A tyrosine on one of the target's helices is the landmark of this site. The target is a kinase from Priestia, or possibly one domain of it, and the starting design is a 74-residue minibinder that lays its first helix across that tyrosine. All structures here are computed, and every verdict rests on a prediction of the interface, with no affinity measured.

Target sequence: MSGGKKEKKTKNFKEYTVIGKGRDGVVYHLMPDRCVKVFFKKETQRKELKAIQIGQSSSIIPRLYDYGADYIVMEYIKGISLAKYLKKNRHMTKSLVIKIMNLLDELRSLNFSRQDTELRHVLINEEGNLKIIDHKRAFTSNRSIPIKLLTELKELKLSKDFLAYVREIRPSVYEKWKEYG

Starting binder sequence: MSVKVADLMLEVGDKMEKAKPKNFEEFKKALEEVAKELLKTPEFKNLTPEERKEFFELLERTRKNRKRYYKIQQ

Computed backbone of the complex, before any changes:
Amino acid sequence: MSGGKKEKKTKNFKEYTVIGKGRDGVVYHLMPDRCVKVFFKKETQRKELKAIQIGQSSSIIPRLYDYGADYIVMEYIKGISLAKYLKKNRHMTKSLVIKIMNLLDELRSLNFSRQDTELRHVLINEEGNLKIIDHKRAFTSNRSIPIKLLTELKELKLSKDFLAYVREIRPSVYEKWKEYG
Amino acid sequence: MSVKVADLMLEVGDKMEKAKPKNFEEFKKALEEVAKELLKTPEFKNLTPEERKEFFELLERTRKNRKRYYKIQQ
Repeated sequence: MSGGKKEKKTKNFKEYTVIGKGRDGVVYHLMPDRCVKVFFKKETQRKELKAIQIGQSSSIIPRLYDYGADYIVMEYIKGISLAKYLKKNRHMTKSLVIKIMNLLDELRSLNFSRQDTELRHVLINEEGNLKIIDHKRAFTSNRSIPIKLLTELKELKLSKDFLAYVREIRPSVYEKWKEYG
Repeated sequence: MSVKVADLMLEVGDKMEKAKPKNFEEFKKALEEVAKELLKTPEFKNLTPEERKEFFELLERTRKNRKRYYKIQQ
């Protein structure tokens, strides 16, 4: 019992406030700047933990504080998701497009999947900077095209504005993405 | 964070990145100038009292977080 410390950590996080539930687990609020994601499957925890550990060099990835066999304690990023922001503020600016492209560049430099980027996982934090969560699929694709992001922008009727700015900023990237908008 | 406050904070983040302050004193001065500029905008003036309070609280938290950041860097 005493030799397996991580296997002995109990799931007493249930006394904490739930801040999210999803297919992979439940997120509890531990402290003003910390949360814990408790995973239904240890394999998913291992995938996300690996990504978060590798990503610690990048400011877009939550700070890692602790982990166990089925949980990860990480930075609680206060703010609003890009999905919620864009659904209510149906407006695309060049500045926001630059921020999104910079986030995708950081994912590329970490060798993280970009095709799995979802608007609900990109957060505008309290300083006005973009952060991204949910990294269980970080290593499933090397494609640079953010297919899910572009699809979601199309559903919001923002993809044409987005791609117009992409064309202005990086024409070669626009040529690769334009058929998906 | 409310959507209207998020819109203003996105502008704060952009302007601070462009200012590229090298230390906390430059950061503090730049943040104060950005705040003054934004207070004059319709976006700020359209905020409710509760949203204005939220905006000022976020600016103060930003200042405090960056004070610690630059202290560690030095």

The tyrosine is target Y85. Binder V3, A6 and L10 rest against it, and binder D7 forms a hydrogen bond with it. From the binder's fourth helix, R61 and R66 make salt bridges to E126 and E127 in a target loop. Each mutant carries one change to the binder and is compared with the template, meaning the best design up to that point.

L10H is predicted to diminish binding severely. Binder L10 nestles among target Y85, L96, K99 and I124, and with histidine there the binder cannot be placed reliably. A ring, two aliphatic side chains and the stem of a lysine make a greasy recess, which probably suits leucine much better than a rigid, polar imidazole.

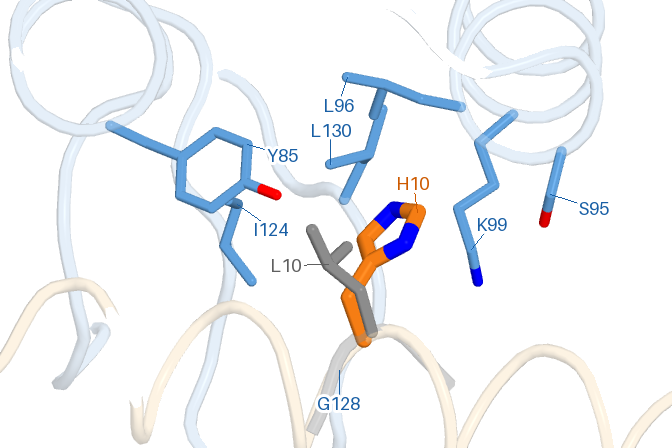
L10H overlaid near target Y85, L96, K99 and I124, with the old side chain gray, the new one orange and target residues blue. Each close-up shows one of several predicted models, with close polar atoms joined by dashes; a bond that most other predictions lack is treated as absent in the text.

R61P is predicted to be very harmful. The arginine pairs with target E126, while the proline mutant has no dependable docking position. Besides removing the charge, proline takes away a backbone hydrogen bond donor in the fourth helix and may distort it. This mutant alone cannot separate the two effects.

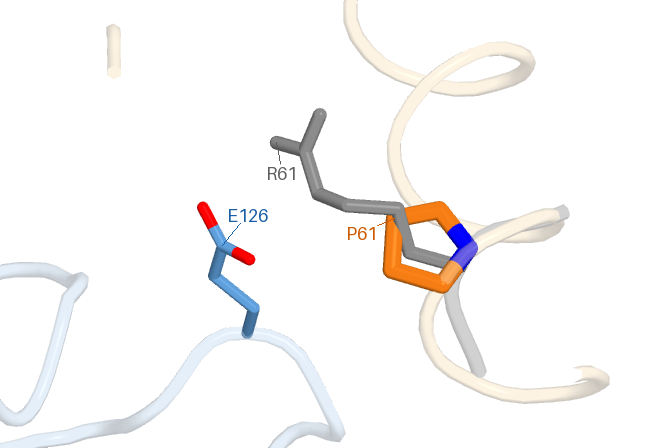
R61P overlaid beside target E126.

G13S is expected to enhance affinity greatly, and it becomes the template. The glycine, in the first helix, only grazes target K99, E127, G128 and N129. Serine forms hydrogen bonds with K99, N129 and the backbone of G128, and fits snugly against G128. Next door, binder D14 gains contact with target S95. A small hydroxyl side chain seems well matched to this spot, reaching polar partners that glycine leaves unused while needing little room.

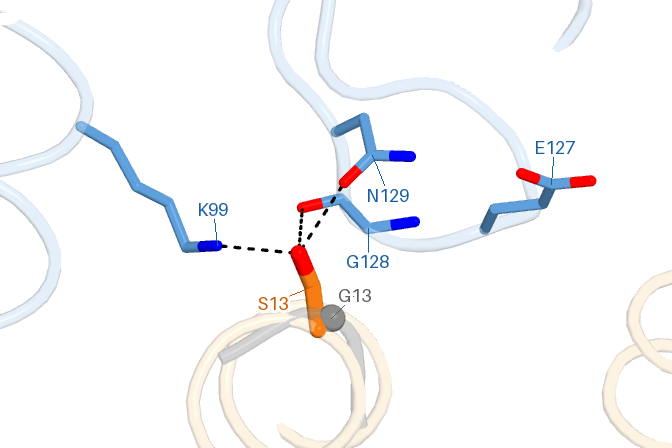
G13S with target K99, E127, G128 and N129.

T48S is predicted to be harmless but no help, so the template keeps threonine. The position lies in a binder loop, and neither residue stays in touch with the target. Removing a methyl group away from the interface would be expected to matter little.

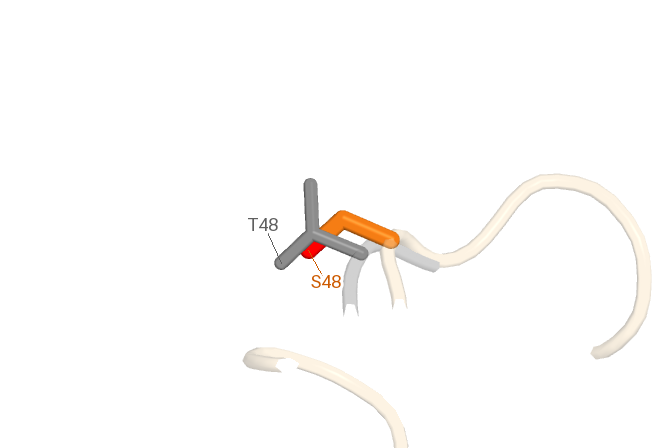
T48S, with no target residue near enough to draw.

The L58Y mutant is predicted to bind far more weakly. In the template, this leucine of the fourth helix leans against target E126. The mutant docks differently, with its tyrosine against target S109. The longer, stiffer ring may not fit where leucine meets the acidic loop, and the new arrangement appears to be a poor substitute.

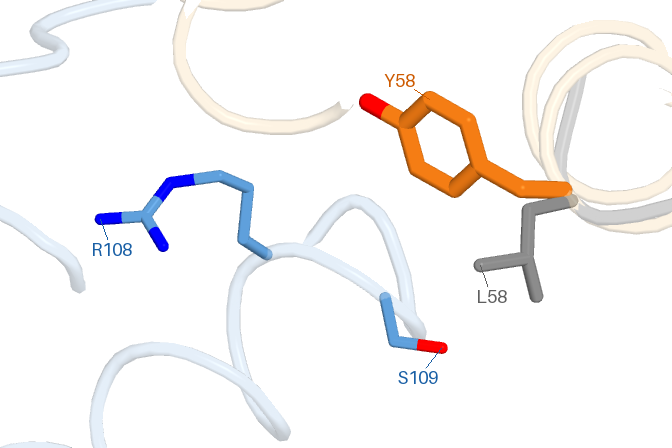
L58Y in an overlay with target R108 and S109.

D14L is predicted to leave binding about where it is, and it is not adopted. The aspartate touches target S95 and forms a hydrogen bond with it. With leucine, the binder is modelled in another orientation, where the new side chain meets target S144, I145 and K176. Because the binder has moved, the similar result says little about how leucine would fare beside S95.

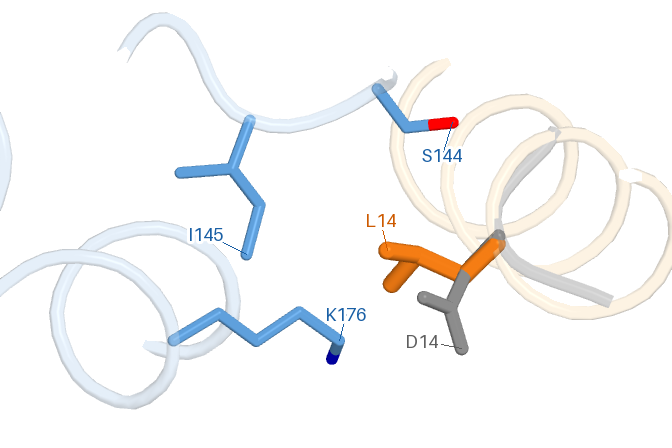
D14L in an overlay with target S144, I145 and K176.

S13H is expected to reduce affinity sharply. The serine's hydrogen bonds to target K99, N129 and the G128 backbone disappear, and the binder shifts to a placement where histidine lies against target R108. Histidine can also form hydrogen bonds, so polarity alone is apparently not enough. Its ring is probably too large for a position that sits so close to the target's backbone.

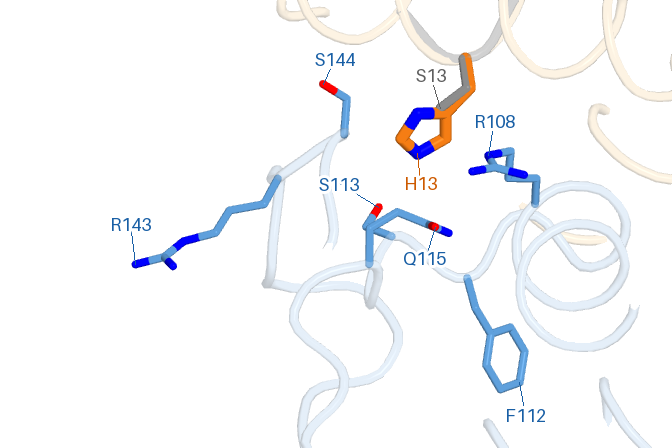
S13H in an overlay with target R108, F112, S113, Q115, R143 and S144.

L10R is predicted to do great harm. The leucine's contacts with target Y85, L96, K99 and I124 give way to a complex with no well-defined arrangement. Arginine would bring a positive charge into a largely nonpolar recess, right beside K99. Taken with the histidine mutant, this suggests that position 10 needs a hydrophobic side chain.

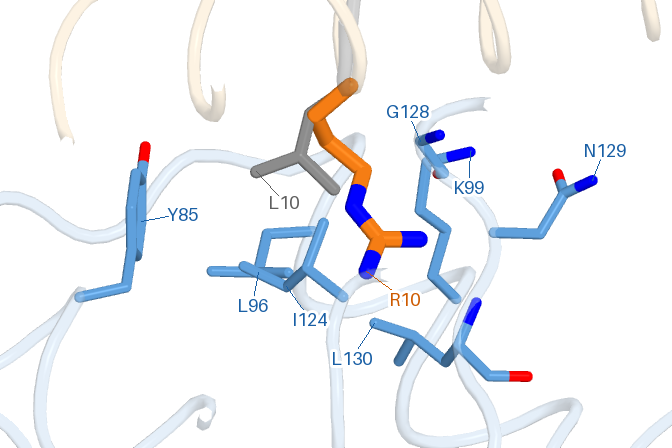
L10R overlaid near target Y85, L96, K99 and I124.

A6Y is predicted to diminish binding. Alanine touches only target Y85, whereas tyrosine also reaches G79, I80 and I124. Binder V3 picks up target N89, and binder L10 picks up G128. However, binder M1 loses its hold on G79, I80 and I124, the very patch the new ring covers. The tyrosine seems to displace the methionine, so its extra reach comes at the cost of an existing fit.

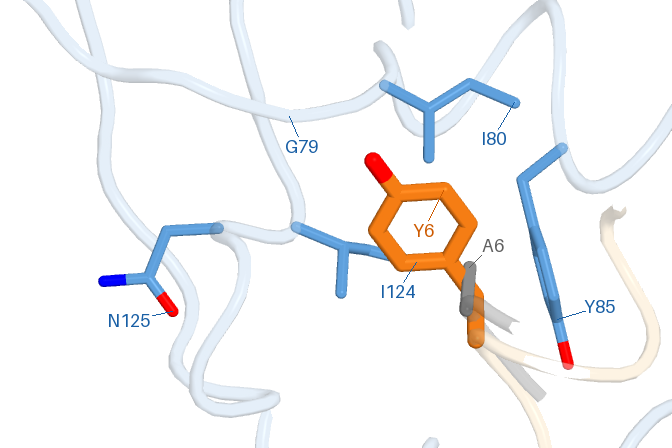
A6Y with target G79, I80, Y85, I124 and N125.

D14G is expected to have little effect on affinity, and aspartate stays. Glycine gives up the hydrogen bond to target S95 and only brushes S95 and K99. Since the whole side chain can go without a clear penalty, that bond probably contributes little, perhaps because water can satisfy both partners about as well.

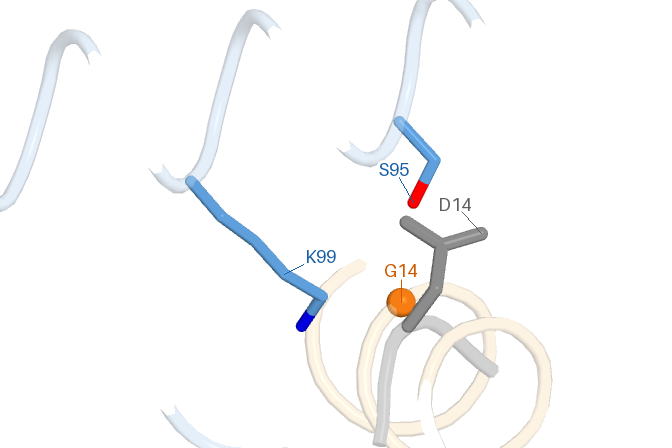
D14G with target S95 and K99.

With V3A, the binder is predicted to bind much more weakly. Valine, near the start of the first helix, sits against target Y85 and K88. The alanine mutant settles in a different orientation and has only a glancing contact with target R170. The two lost methyl groups likely help hold this end of the helix against the tyrosine ring and the lysine's stem.

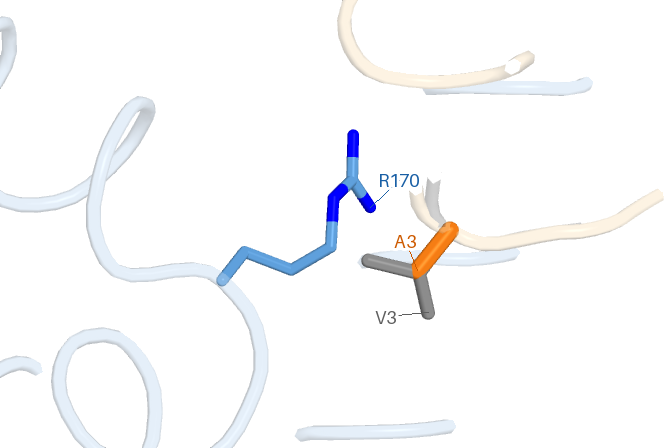
V3A in an overlay with target R170.

D7A is predicted to boost binding, and it joins G13S in the template. The aspartate both touches target Y85 and forms a hydrogen bond with it, and alanine keeps only the nonpolar contact. One plausible reading is that the bond does not repay the cost of stripping water from a carboxylate beside the ring. Alanine also favors helical structure, which may steady this part of the binder.

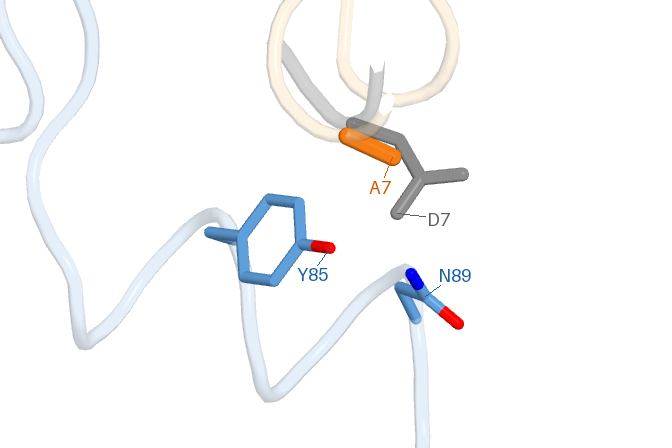
D7A with target Y85 and N89.

R61Q is predicted to be harmless, though it earns no place in the template. The salt bridge to target E126 is lost, and glutamine makes no lasting contact in its stead. That ion pair therefore looks dispensable, and the damage from proline at this position more likely comes from disturbing the helix than from losing the charge.

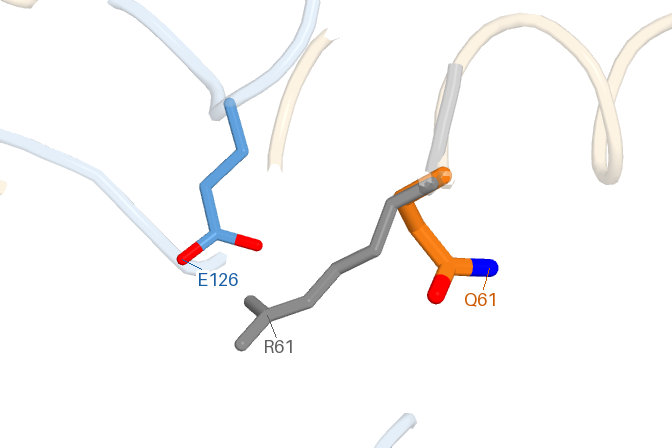
R61Q with target E126.

The V3I mutant is predicted to bind about as tightly as the template, which retains valine. Both side chains lie against target Y85, K88 and N89. Isoleucine preserves the branched, hydrophobic shape that alanine lacks, but its additional carbon finds no new partner.

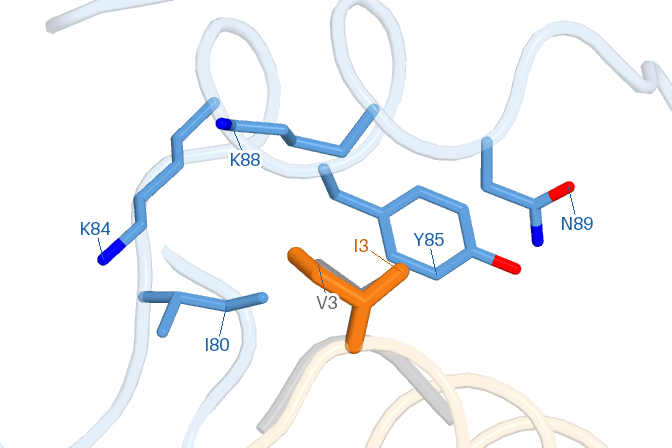
V3I with target I80, K84, Y85, K88 and N89.

R61K is expected to neither enhance nor reduce affinity appreciably, so arginine remains. Lysine keeps the salt bridge to target E126 while coming close to the like charge of target K78. Arginine, lysine and glutamine all perform similarly, which suggests that charge matters little here as long as the residue suits a helix.

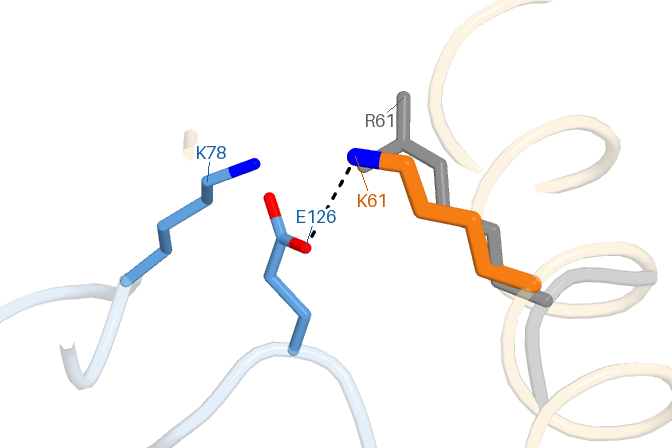
R61K with target K78 and E126.

E11Q is predicted to be highly harmful. The glutamate, in the first helix, makes only faint contact with target S95, yet the glutamine mutant has no reliable placement on the target. The contacts do not explain so large an effect. The negative charge could matter to the binder's own structure or to longer-range attraction, but that is conjecture.

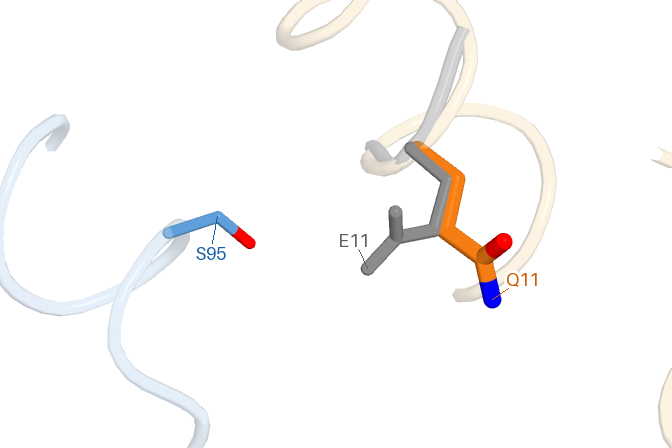
E11Q overlaid beside target S95.

A7P is predicted to diminish binding, and alanine is kept. Proline still touches target Y85, as alanine does, but binder V3 slips off Y85 and meets target I80. Proline at position 7 cannot donate the helical hydrogen bond to the backbone of residue 3, so it probably bends or loosens the start of the helix and pulls the valine from its seat.

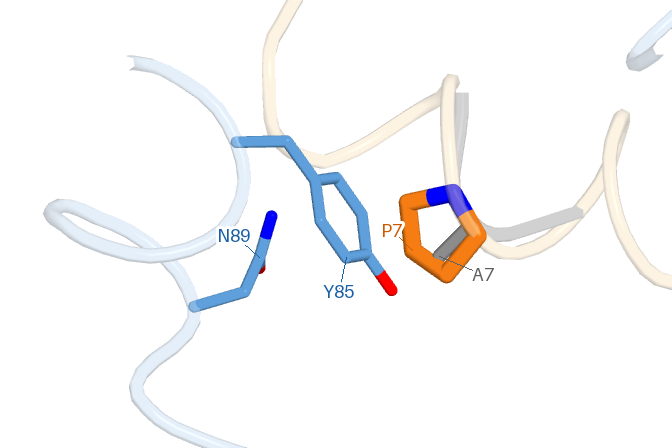
A7P with target Y85 and N89.

The best design overall is D7A/G13S, which is predicted to bind far more tightly than the starting binder and has a confidently modelled interface. Its first helix covers target Y85 and reaches to G128 and N129. On its fourth helix, N65 forms a hydrogen bond with target E127, and the starting salt bridge from R66 is no longer seen.

Final binder sequence: MSVKVAALMLEVSDKMEKAKPKNFEEFKKALEEVAKELLKTPEFKNLTPEERKEFFELLERTRKNRKRYYKIQQ

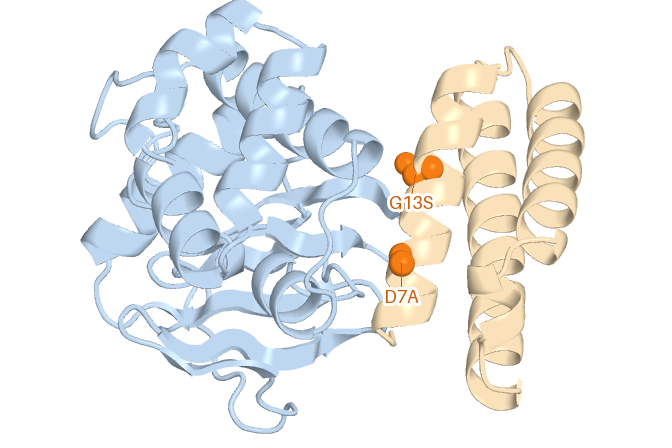
The final complex, with the target pale blue, the binder pale orange and the side chains changed by D7A/G13S as orange spheres.

For this target, the predictions favor an unbroken helix with a nonpolar face over Y85. They favor leucine at binder position 10, in the recess formed by target Y85, L96, K99 and I124, and a branched hydrophobic residue, valine or isoleucine, at position 3. Alanine suits positions 6 and 7, the first apparently leaving room for binder M1 on target G79, I80 and I124, and the second outperforming an aspartate that hydrogen bonds to the tyrosine. The polar contacts that appear most valuable come from a serine at position 13, directed at target K99, N129 and the backbone of G128.

The modelled results also favor keeping binder L58 against target E126, and keeping binder E11, although the reason for the latter is unclear. There is more freedom at position 61, at loop position 48 and at position 14, though leucine there alters the docking. The predictions weigh against polar or charged residues at position 10, shrinking position 3 to alanine, bulky rings at positions 6, 13 and 58, and proline in either contacting helix.